A tryptophan on a β-strand, beside a group of helices, is the landmark of this site on the antibiotic biosynthesis monooxygenase of Nitrosovibrio sp. Nv17. The binder is a nanobody, and all structures and outcomes here are computed, not measured.

Target: MVLYFVASMATPATRRGRPFGPGVRAMLAVIYRWKLHAGKEKAFIQAWSRMTALVRRHHGSRGSRLHKAGDETYLAYAQWPDRQTFMAFLAHAPTPAEARLLQSMQDCTKQSFERMEMDMVAGRLDAP

Starting nanobody: QVQLVESGGGSVQAGGSLRLSCAASGVSFSIEAMGWFRQAPGKQREFVAAIFLRDGSTYYADSVKGRFTITRDNAKNTMYLQMDSLKPEDTAVYYCNAKEYLPGMFFKDYWGQGTQVTVSS

Modelled complex:
Amino acid sequence: MVLYFVASMATPATRRGRPFGPGVRAMLAVIYRWKLHAGKEKAFIQAWSRMTALVRRHHGSRGSRLHKAGDETYLAYAQWPDRQTFMAFLAHAPTPAEARLLQSMQDCTKQSFERMEMDMVAGRLDAP
Amino acid sequence: QVQLVESGGGSVQAGGSLRLSCAASGVSFSIEAMGWFRQAPGKQREFVAAIFLRDGSTYYADSVKGRFTITRDNAKNTMYLQMDSLKPEDTAVYYCNAKEYLPGMFFKDYWGQGTQVTVSS
Repeated sequence: MVLYFVASMATPATRRGRPFGPGVRAMLAVIYRWKLHAGKEKAFIQAWSRMTALVRRHHGSRGSRLHKAGDETYLAYAQWPDRQTFMAFLAHAPTPAEARLLQSMQDCTKQSFERMEMDMVAGRLDAP
Repeated sequence: QVQLVESGGGSVQAGGSLRLSCAASGVSFSIEAMGWFRQAPGKQREFVAAIFLRDGSTYYADSVKGRFTITRDNAKNTMYLQMDSLKPEDTAVYYCNAKEYLPGMFFKDYWGQGTQVTVSS
């Protein structure tokens, strides 16, 4: 039972009464995770950064952060203004530049994992 | 193996309608979306419409919203594009597309051979 939470495209379960923290807006976050081949970290980060810039510029993403976890595992936390914008991105064909960058990321990747789609229900992070 | 076969193209006068069909075979659970793209002479291929297979949600290019409708018949593995209020600028080769989304944001596109739509003024 591998579910992208497409079924979780539903808004968060709304129970009456409890306010979320200040500044909370409805927003979609997407988690991607990879385990890289040893020695490919710099190449992956470079391609990921360039790809992320194109997605922000051309497809309405609010950006992403890439994190190193142990064991050559990398995790990106991507933000979208809403599910419609994310789904429109999923529906488009990549440009040749985007396709080359995705191929570069894939060449660095030993294993990749199913994406997780998450609705933001509270936010307390400082601005970068 | 995903195979896509388009049909239903042809010539029509402005204001008219056409219905495109795309018969799909080999569609697996990893295929998340199907859609239509078009390419006019001298232009790049552009997105027209998409339907997501799990929830049936649809997305349209701004230039076709309100005029085109994408639907899918799951039992027949066939996708349709109903094109109404056609304009000369809709003249293009229309391609059926299926998108396989792989873990890690990777993907593959599958394409049909295309069907010509010509709208005369």

Numbering runs sequentially along each chain, not by an antibody scheme. Mutations are always in the nanobody and are made to the current lead, initially the starting design.

## Trial 1: positions 99 and 106

In CDR3, Lys99 hydrogen-bonds to the backbone of target His92, and Phe106 rests on target Trp34, Met105 and Gln106. What does Lys99Arg + Phe106Tyr do?

Prediction: The variant ranks about level and is not kept. Arg99 adds a bond to target Leu90's backbone, and Tyr106 bonds to target Trp34 and Thr109. Lost packing nearby may offset these gains.

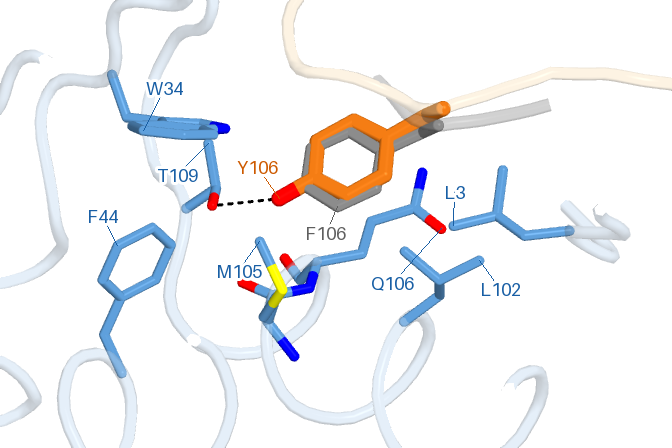
Phe106Tyr near target Trp34 and Thr109, with the old side chain gray, the new orange and the target blue. In every panel, a dashed line is a polar contact in that particular model; only those that persist from model to model count as bonds in the text.

## Trial 2: positions 101 and 103

CDR3's Tyr101 bonds to target Leu90's backbone, while Pro103 lies along target residues 112–114. How does Tyr101Met + Pro103Leu fare?

Prediction: It scores below the current lead. The pose changes: Met101 only grazes the target, and Leu103 moves toward target Leu102 and Met105. Losing both original footholds may be responsible.

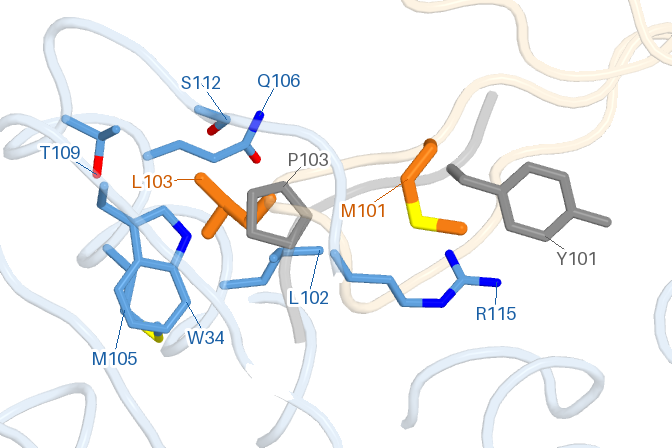
Tyr101Met + Pro103Leu near target Leu102, Met105 and Arg115, with the old binder laid onto the new pose.

## Trial 3: positions 101 and 103

With Tyr101 still on target Leu90 and Pro103 on target residues 112–114, what about Tyr101Lys + Pro103Tyr?

Prediction: The ranking is essentially unchanged, and the current lead stays. Tyr103 keeps proline's contacts. Lys101 forms a salt bridge with target Glu114 but approaches positive Arg115, perhaps cancelling the benefit.

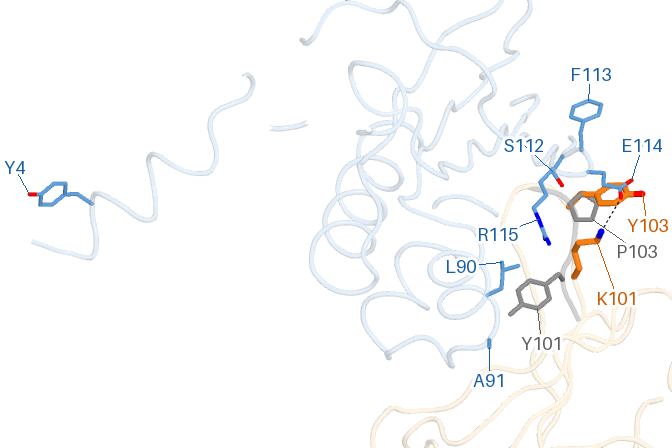
Tyr101Lys + Pro103Tyr beside target Phe113, Glu114 and Arg115.

## Trial 4: positions 99 and 109

Lys99 packs against target residues 90–92, while CDR3's Asp109 just brushes target Ala93 and Pro94. What follows from Lys99Arg + Asp109Thr?

Prediction: Predicted binding is weaker, and the pose shifts. Arg99 bonds to the backbone of target residues 90–92, and Thr109 hardly reaches the target. These contacts do not explain the loss.

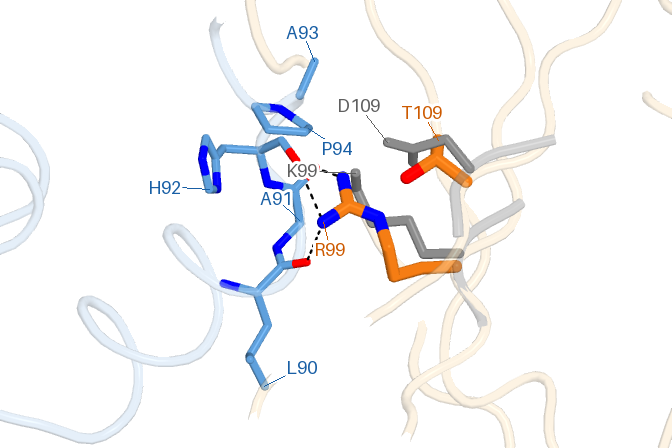
Lys99Arg + Asp109Thr beside target residues Leu90 to Pro94.

## Trial 5: positions 101 and 105

Tyr101 contacts target Leu90, and CDR3's Met105 nestles among target Tyr32, Trp34, Leu102 and Met105. How does Tyr101Lys + Met105Pro compare?

Prediction: It ranks worse. No reliable pose emerges, so contacts cannot supply a reason.

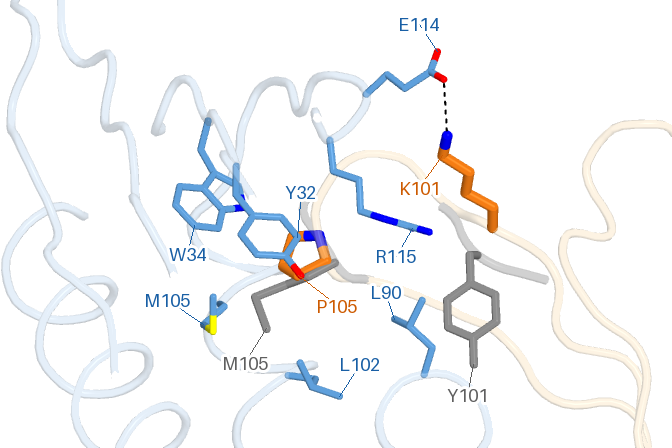
Tyr101Lys + Met105Pro with target Tyr32, Trp34 and Glu114.

## Trial 6: positions 33 and 99

Ala33 in CDR1 has no consistent target contact, and Lys99 bonds to target His92's backbone. What does Ala33Leu + Lys99Arg bring?

Prediction: A predicted gain makes this the current lead. Leu33 reaches target Ala91, and Arg99 bonds to the backbone of target Leu90 and His92. Arginine brought no gain with earlier partners, so leucine's added nonpolar contact may matter, alone or together with it.

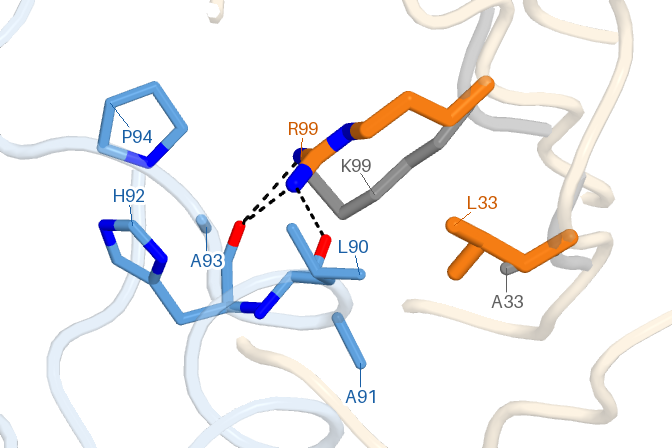
Ala33Leu + Lys99Arg near target Leu90, Ala91 and His92.

## Trial 7: positions 59 and 106

Tyr59 in CDR2 covers target Gln84, Met87 and Ala88, and Phe106 sits against target Trp34, Met105 and Gln106. How does Tyr59Val + Phe106Tyr perform?

Prediction: It scores above the current lead and replaces it. Tyr106's hydroxyl allows bonds to target Trp34 and Thr109. Val59 retains target Met87 and Ala88, while binder Ser57 reaches Met87 and binder Thr58's backbone bonds to target Gln84. The smaller valine may let CDR2 settle closer.

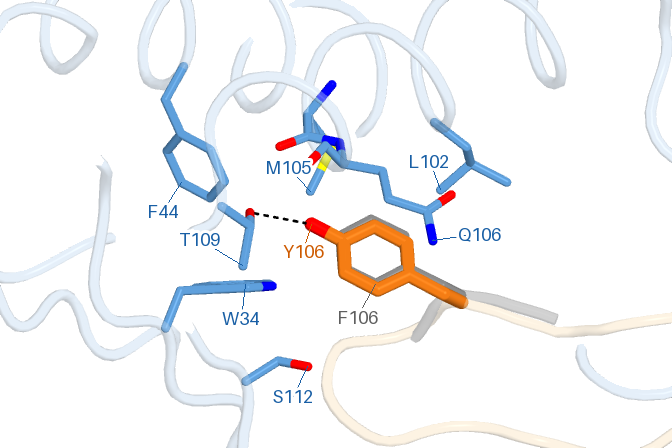
Phe106Tyr among target Trp34, Gln106 and Thr109.

## Trial 8: positions 52 and 105

CDR2's Phe52 leans on target Met87 and Leu90, and binder Met105 on target Tyr32, Trp34 and Leu102. What happens with Phe52Trp + Met105Trp?

Prediction: Predicted affinity decreases sharply. Trp52 keeps the same partners, and Trp105 reaches further, to target Trp48 and Met51. However, binder Tyr106 loses its bond to target Trp34 and some packing, suggesting that the bulky ring disturbs its neighbor.

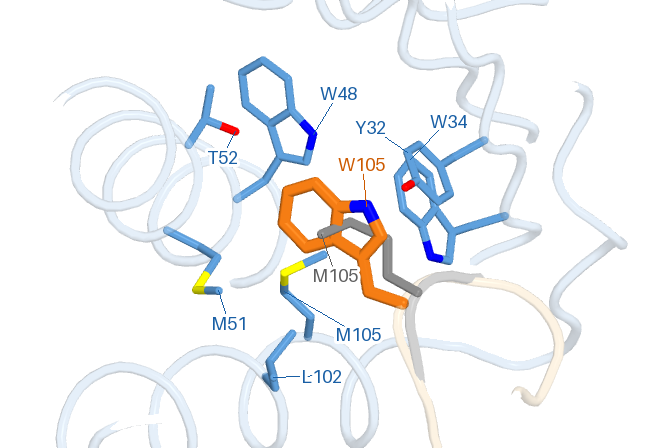
Met105Trp among target Tyr32, Trp48 and Met51.

## Trial 9: positions 57 and 101

Ser57 touches target Met87, and Tyr101 bonds to target Leu90's backbone. What is the effect of Ser57Thr + Tyr101Phe?

Prediction: The pair ranks worse. Both residues still pack as before, but phenylalanine has no hydroxyl to make the backbone bond. Losing it without a replacement polar contact is a plausible cost.

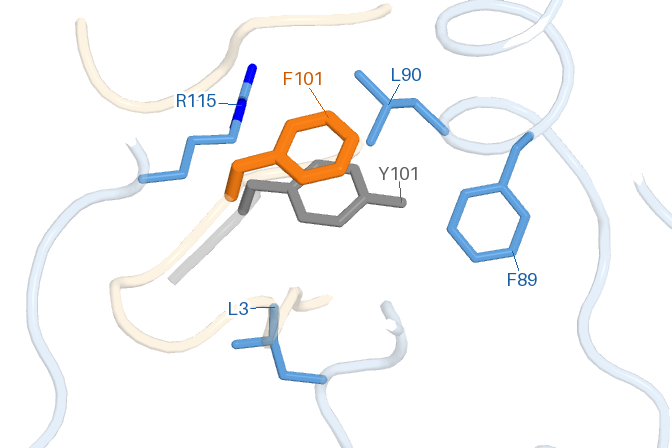
Tyr101Phe near target Phe89, Leu90 and Arg115.

## Trial 10: positions 101 and 105

Tyr101 remains on target Leu90, and binder Met105 on target Tyr32, Trp34 and Leu102. How does Tyr101Lys + Met105Pro fare in this background?

Prediction: Predicted binding is stronger, and the variant becomes the current lead. Lys101 pairs with target Glu114, though Arg115 is close. Pro105 keeps methionine's three partners and may stiffen the loop, which gives up some backbone hydrogen bonds. This same pair lost in trial 5, so its value apparently depends on the mutations adopted since.

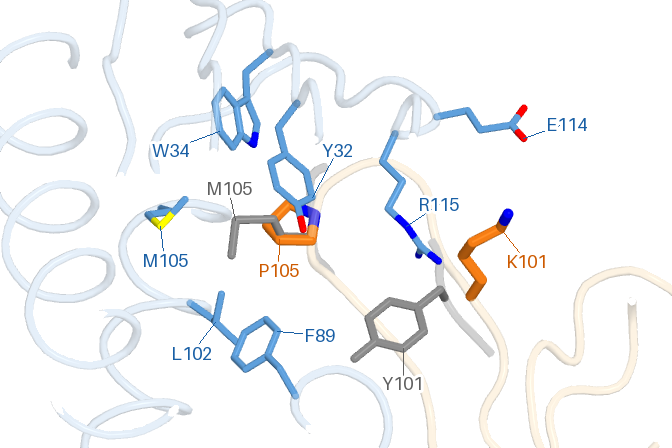
Tyr101Lys + Met105Pro near target Tyr32, Trp34 and Glu114.

## Trial 11: positions 99 and 106

Arg99 bonds to the backbone of target Leu90 and His92. Tyr106 now packs against target Leu102, Gln106 and Ser112 and bonds to Gln106's backbone. What does Arg99Leu + Tyr106Phe do?

Prediction: The result is a large predicted loss, with no dependable pose. Neither new side chain can hydrogen-bond, a possible cause.

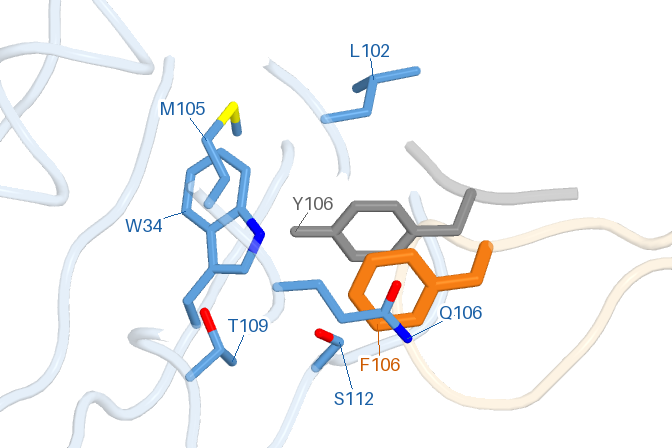
Tyr106Phe near target Leu102 and Gln106, with the variant laid onto the earlier design's pose.

## Trial 12: positions 104 and 107

In CDR3, Gly104 makes a backbone-to-backbone bond with target Phe113, and Phe107 rests on target Pro94. How does Gly104Gln + Phe107Met rank?

Prediction: It ranks worse. Met107 stays on target Pro94. Gln104 bonds to target Trp34 and Ser112 instead of Phe113 and takes over binder Pro105's contact with target Tyr32. A side chain here may push the loop out of register.

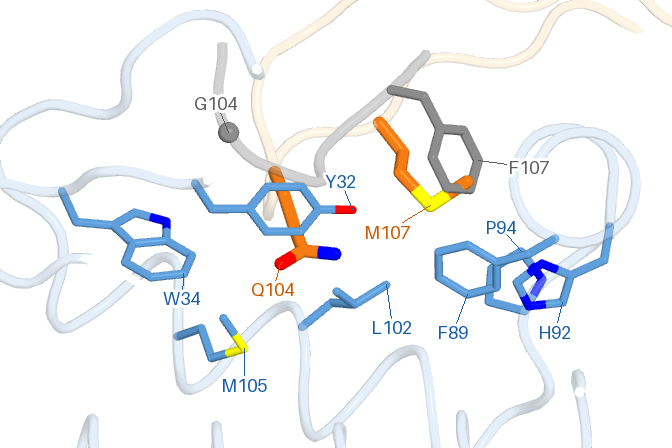
Gly104Gln + Phe107Met near target Tyr32, Trp34 and Pro94.

## Trial 13: positions 99 and 106

Arg99 holds the target backbone at Leu90 and His92, and Tyr106 at Gln106. What comes of Arg99Gln + Tyr106Lys?

Prediction: It scores far below the current lead, and its pose is uncertain. Polarity alone seems insufficient: glutamine lacks arginine's reach and charge, and lysine lacks tyrosine's ring.

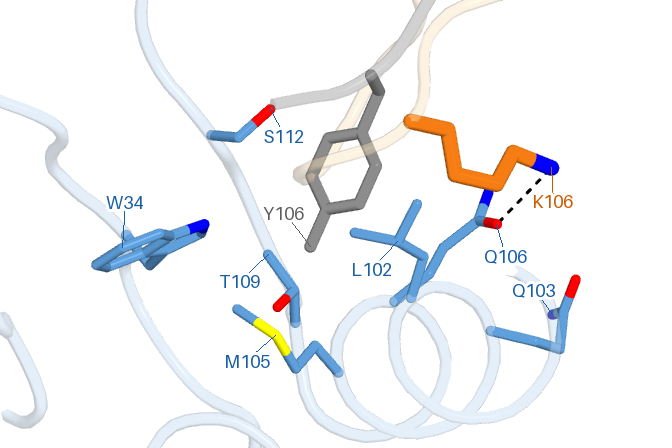
Tyr106Lys with target Leu102, Gln106 and Ser112.

## Trial 14: positions 99 and 103

Arg99 bonds to target Leu90 and His92, while Pro103 packs against target Ser112 and Phe113. What about Arg99Leu + Pro103His?

Prediction: Predicted affinity decreases steeply, and no pose can be trusted. Sharing Arg99Leu with trial 11 points toward the missing arginine, although histidine may contribute.

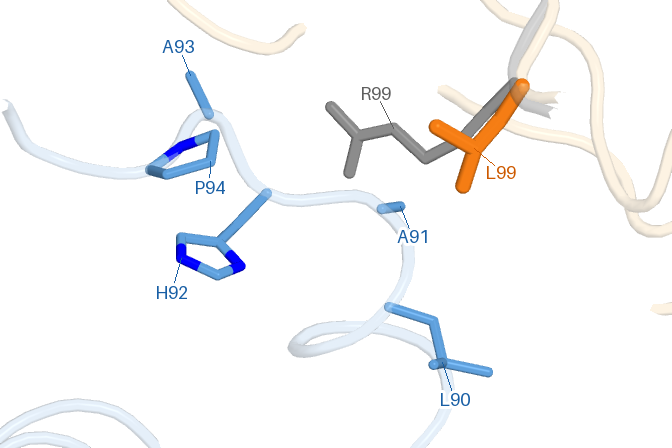
Arg99Leu near target Leu90 and His92, with the variant laid onto the earlier design's pose.

## Trial 15: positions 57 and 106

Ser57 meets target Met87, and Tyr106 spans target Leu102, Gln106 and Ser112. How does Ser57Leu + Tyr106His compare?

Prediction: Predicted binding is weaker. Leu57 finds no additional partner. His106 still bonds to target Gln106 but loses Ser112, perhaps because its ring is smaller.

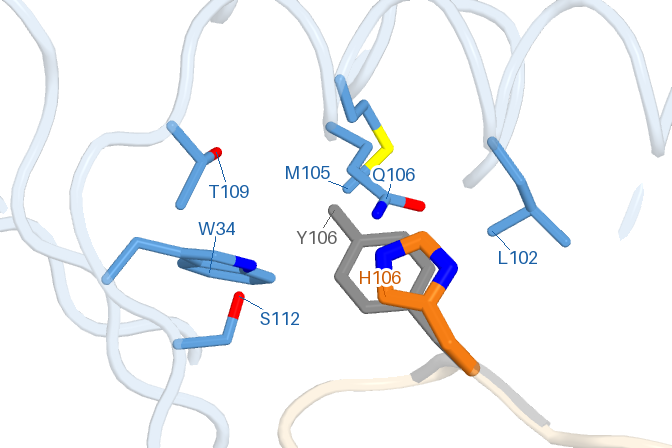
Tyr106His near target Leu102, Gln106 and Ser112.

## Trial 16: positions 103 and 104

Pro103 lies against target Ser112 and Phe113, and Gly104 bonds to Phe113's backbone. What follows from Pro103Leu + Gly104Tyr?

Prediction: The pair scores below the current lead. Leu103 moves to target Glu114, and Tyr104 packs among target Tyr32, Trp34, Leu102 and Met105. As in trial 12, the Phe113 bond disappears and binder Pro105 leaves target Tyr32, which may outweigh the extra packing.

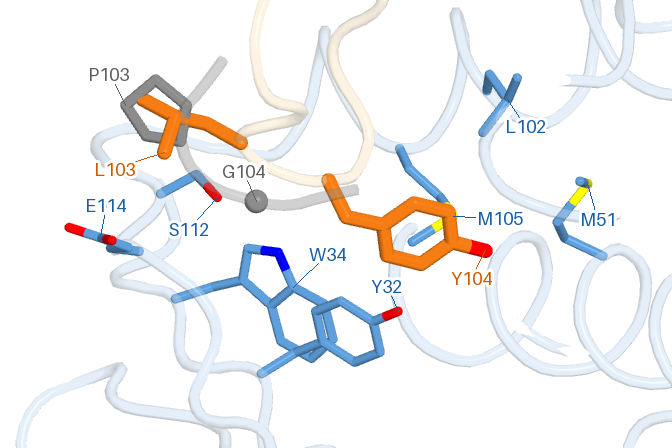
Pro103Leu + Gly104Tyr near target Tyr32, Trp34 and Glu114.

## Trial 17: positions 59 and 99

Val59 sits on target Met87 and Ala88, and Arg99 bonds to target Leu90 and His92. What do the reversions Val59Tyr + Arg99Lys do?

Prediction: They rank far worse. Lys99 touches target Ala91 without either backbone bond. Tyr59 regains target Gln84, but binder Ser57 and Thr58 lose their contacts. Both regions appear to fit less closely.

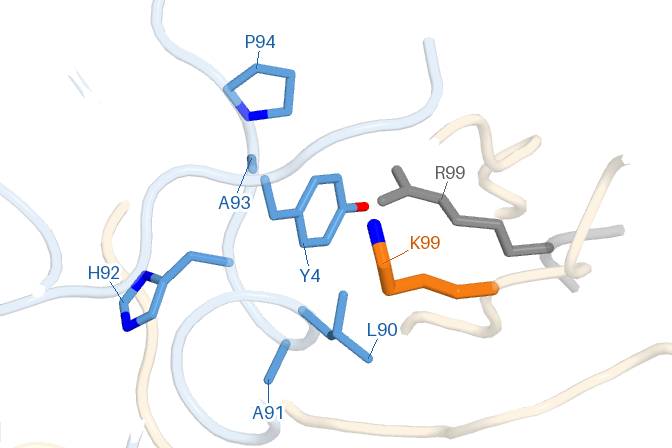
Arg99Lys beside target Leu90, Ala91 and His92.

## Trial 18: positions 106 and 107

Tyr106 contacts target Leu102, Gln106 and Ser112, and Phe107 covers target Pro94. How does Tyr106Val + Phe107Ile fare?

Prediction: There is a large predicted loss, and the pose shifts. Val106 retains only target Gln106, while Ile107 touches target Pro94 and Leu102. Binder Gly104 loses target Phe113, and Pro105 leaves target Tyr32 and Trp34, suggesting that the aromatic rings help seat the loop.

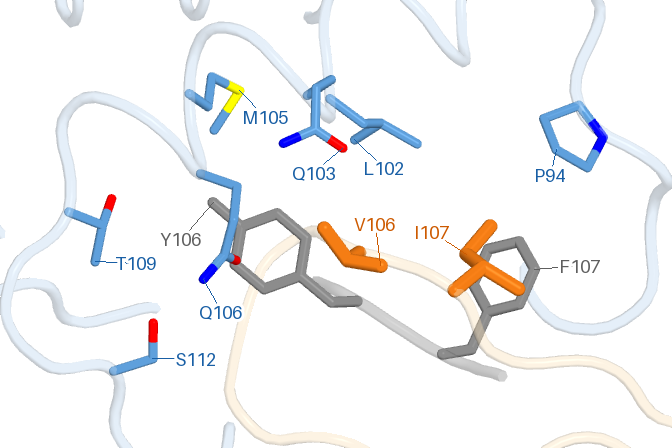
Tyr106Val + Phe107Ile near target Pro94, Leu102 and Gln106.

## What this target wants

The best design comes from trial 10 and carries Ala33Leu + Tyr59Val + Lys99Arg + Tyr101Lys + Met105Pro + Phe106Tyr. It ranks far better than the start, with a confidently predicted interface.

Final nanobody: QVQLVESGGGSVQAGGSLRLSCAASGVSFSIELMGWFRQAPGKQREFVAAIFLRDGSTVYADSVKGRFTITRDNAKNTMYLQMDSLKPEDTAVYYCNAREKLPGPYFKDYWGQGTQVTVSS

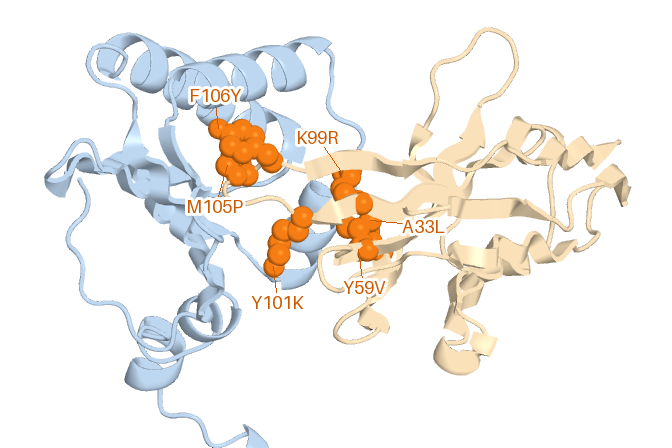
The final complex, with the target pale blue, the binder pale orange and side chains that differ from the start as orange spheres.

Because mutations came in pairs, individual preferences are inferences. Along target residues 87–91, the predictions favor nonpolar cover from binder Leu33, Phe52 and a compact Val59. Beside them, they favor Arg99, which can donate hydrogen bonds to the backbone of both target Leu90 and His92. Charge pairs flank this contact: binder Glu32 with target Arg115, and binder Lys101 with target Glu114.

At the CDR3 tip, the predictions favor Pro103 and Gly104 against target Phe113, then Pro105 against target Tyr32, Trp34 and Leu102, provided the other mutations are present. Position 106 suits a hydrogen-bonding aromatic, tyrosine, at target Gln106, and Phe107 covers target Pro94.

They disfavor replacing Arg99, adding a large side chain at 104, placing tryptophans at 52 and 105, or removing the rings at 106 and 107. Extra contacts seem to help little when they displace the loop.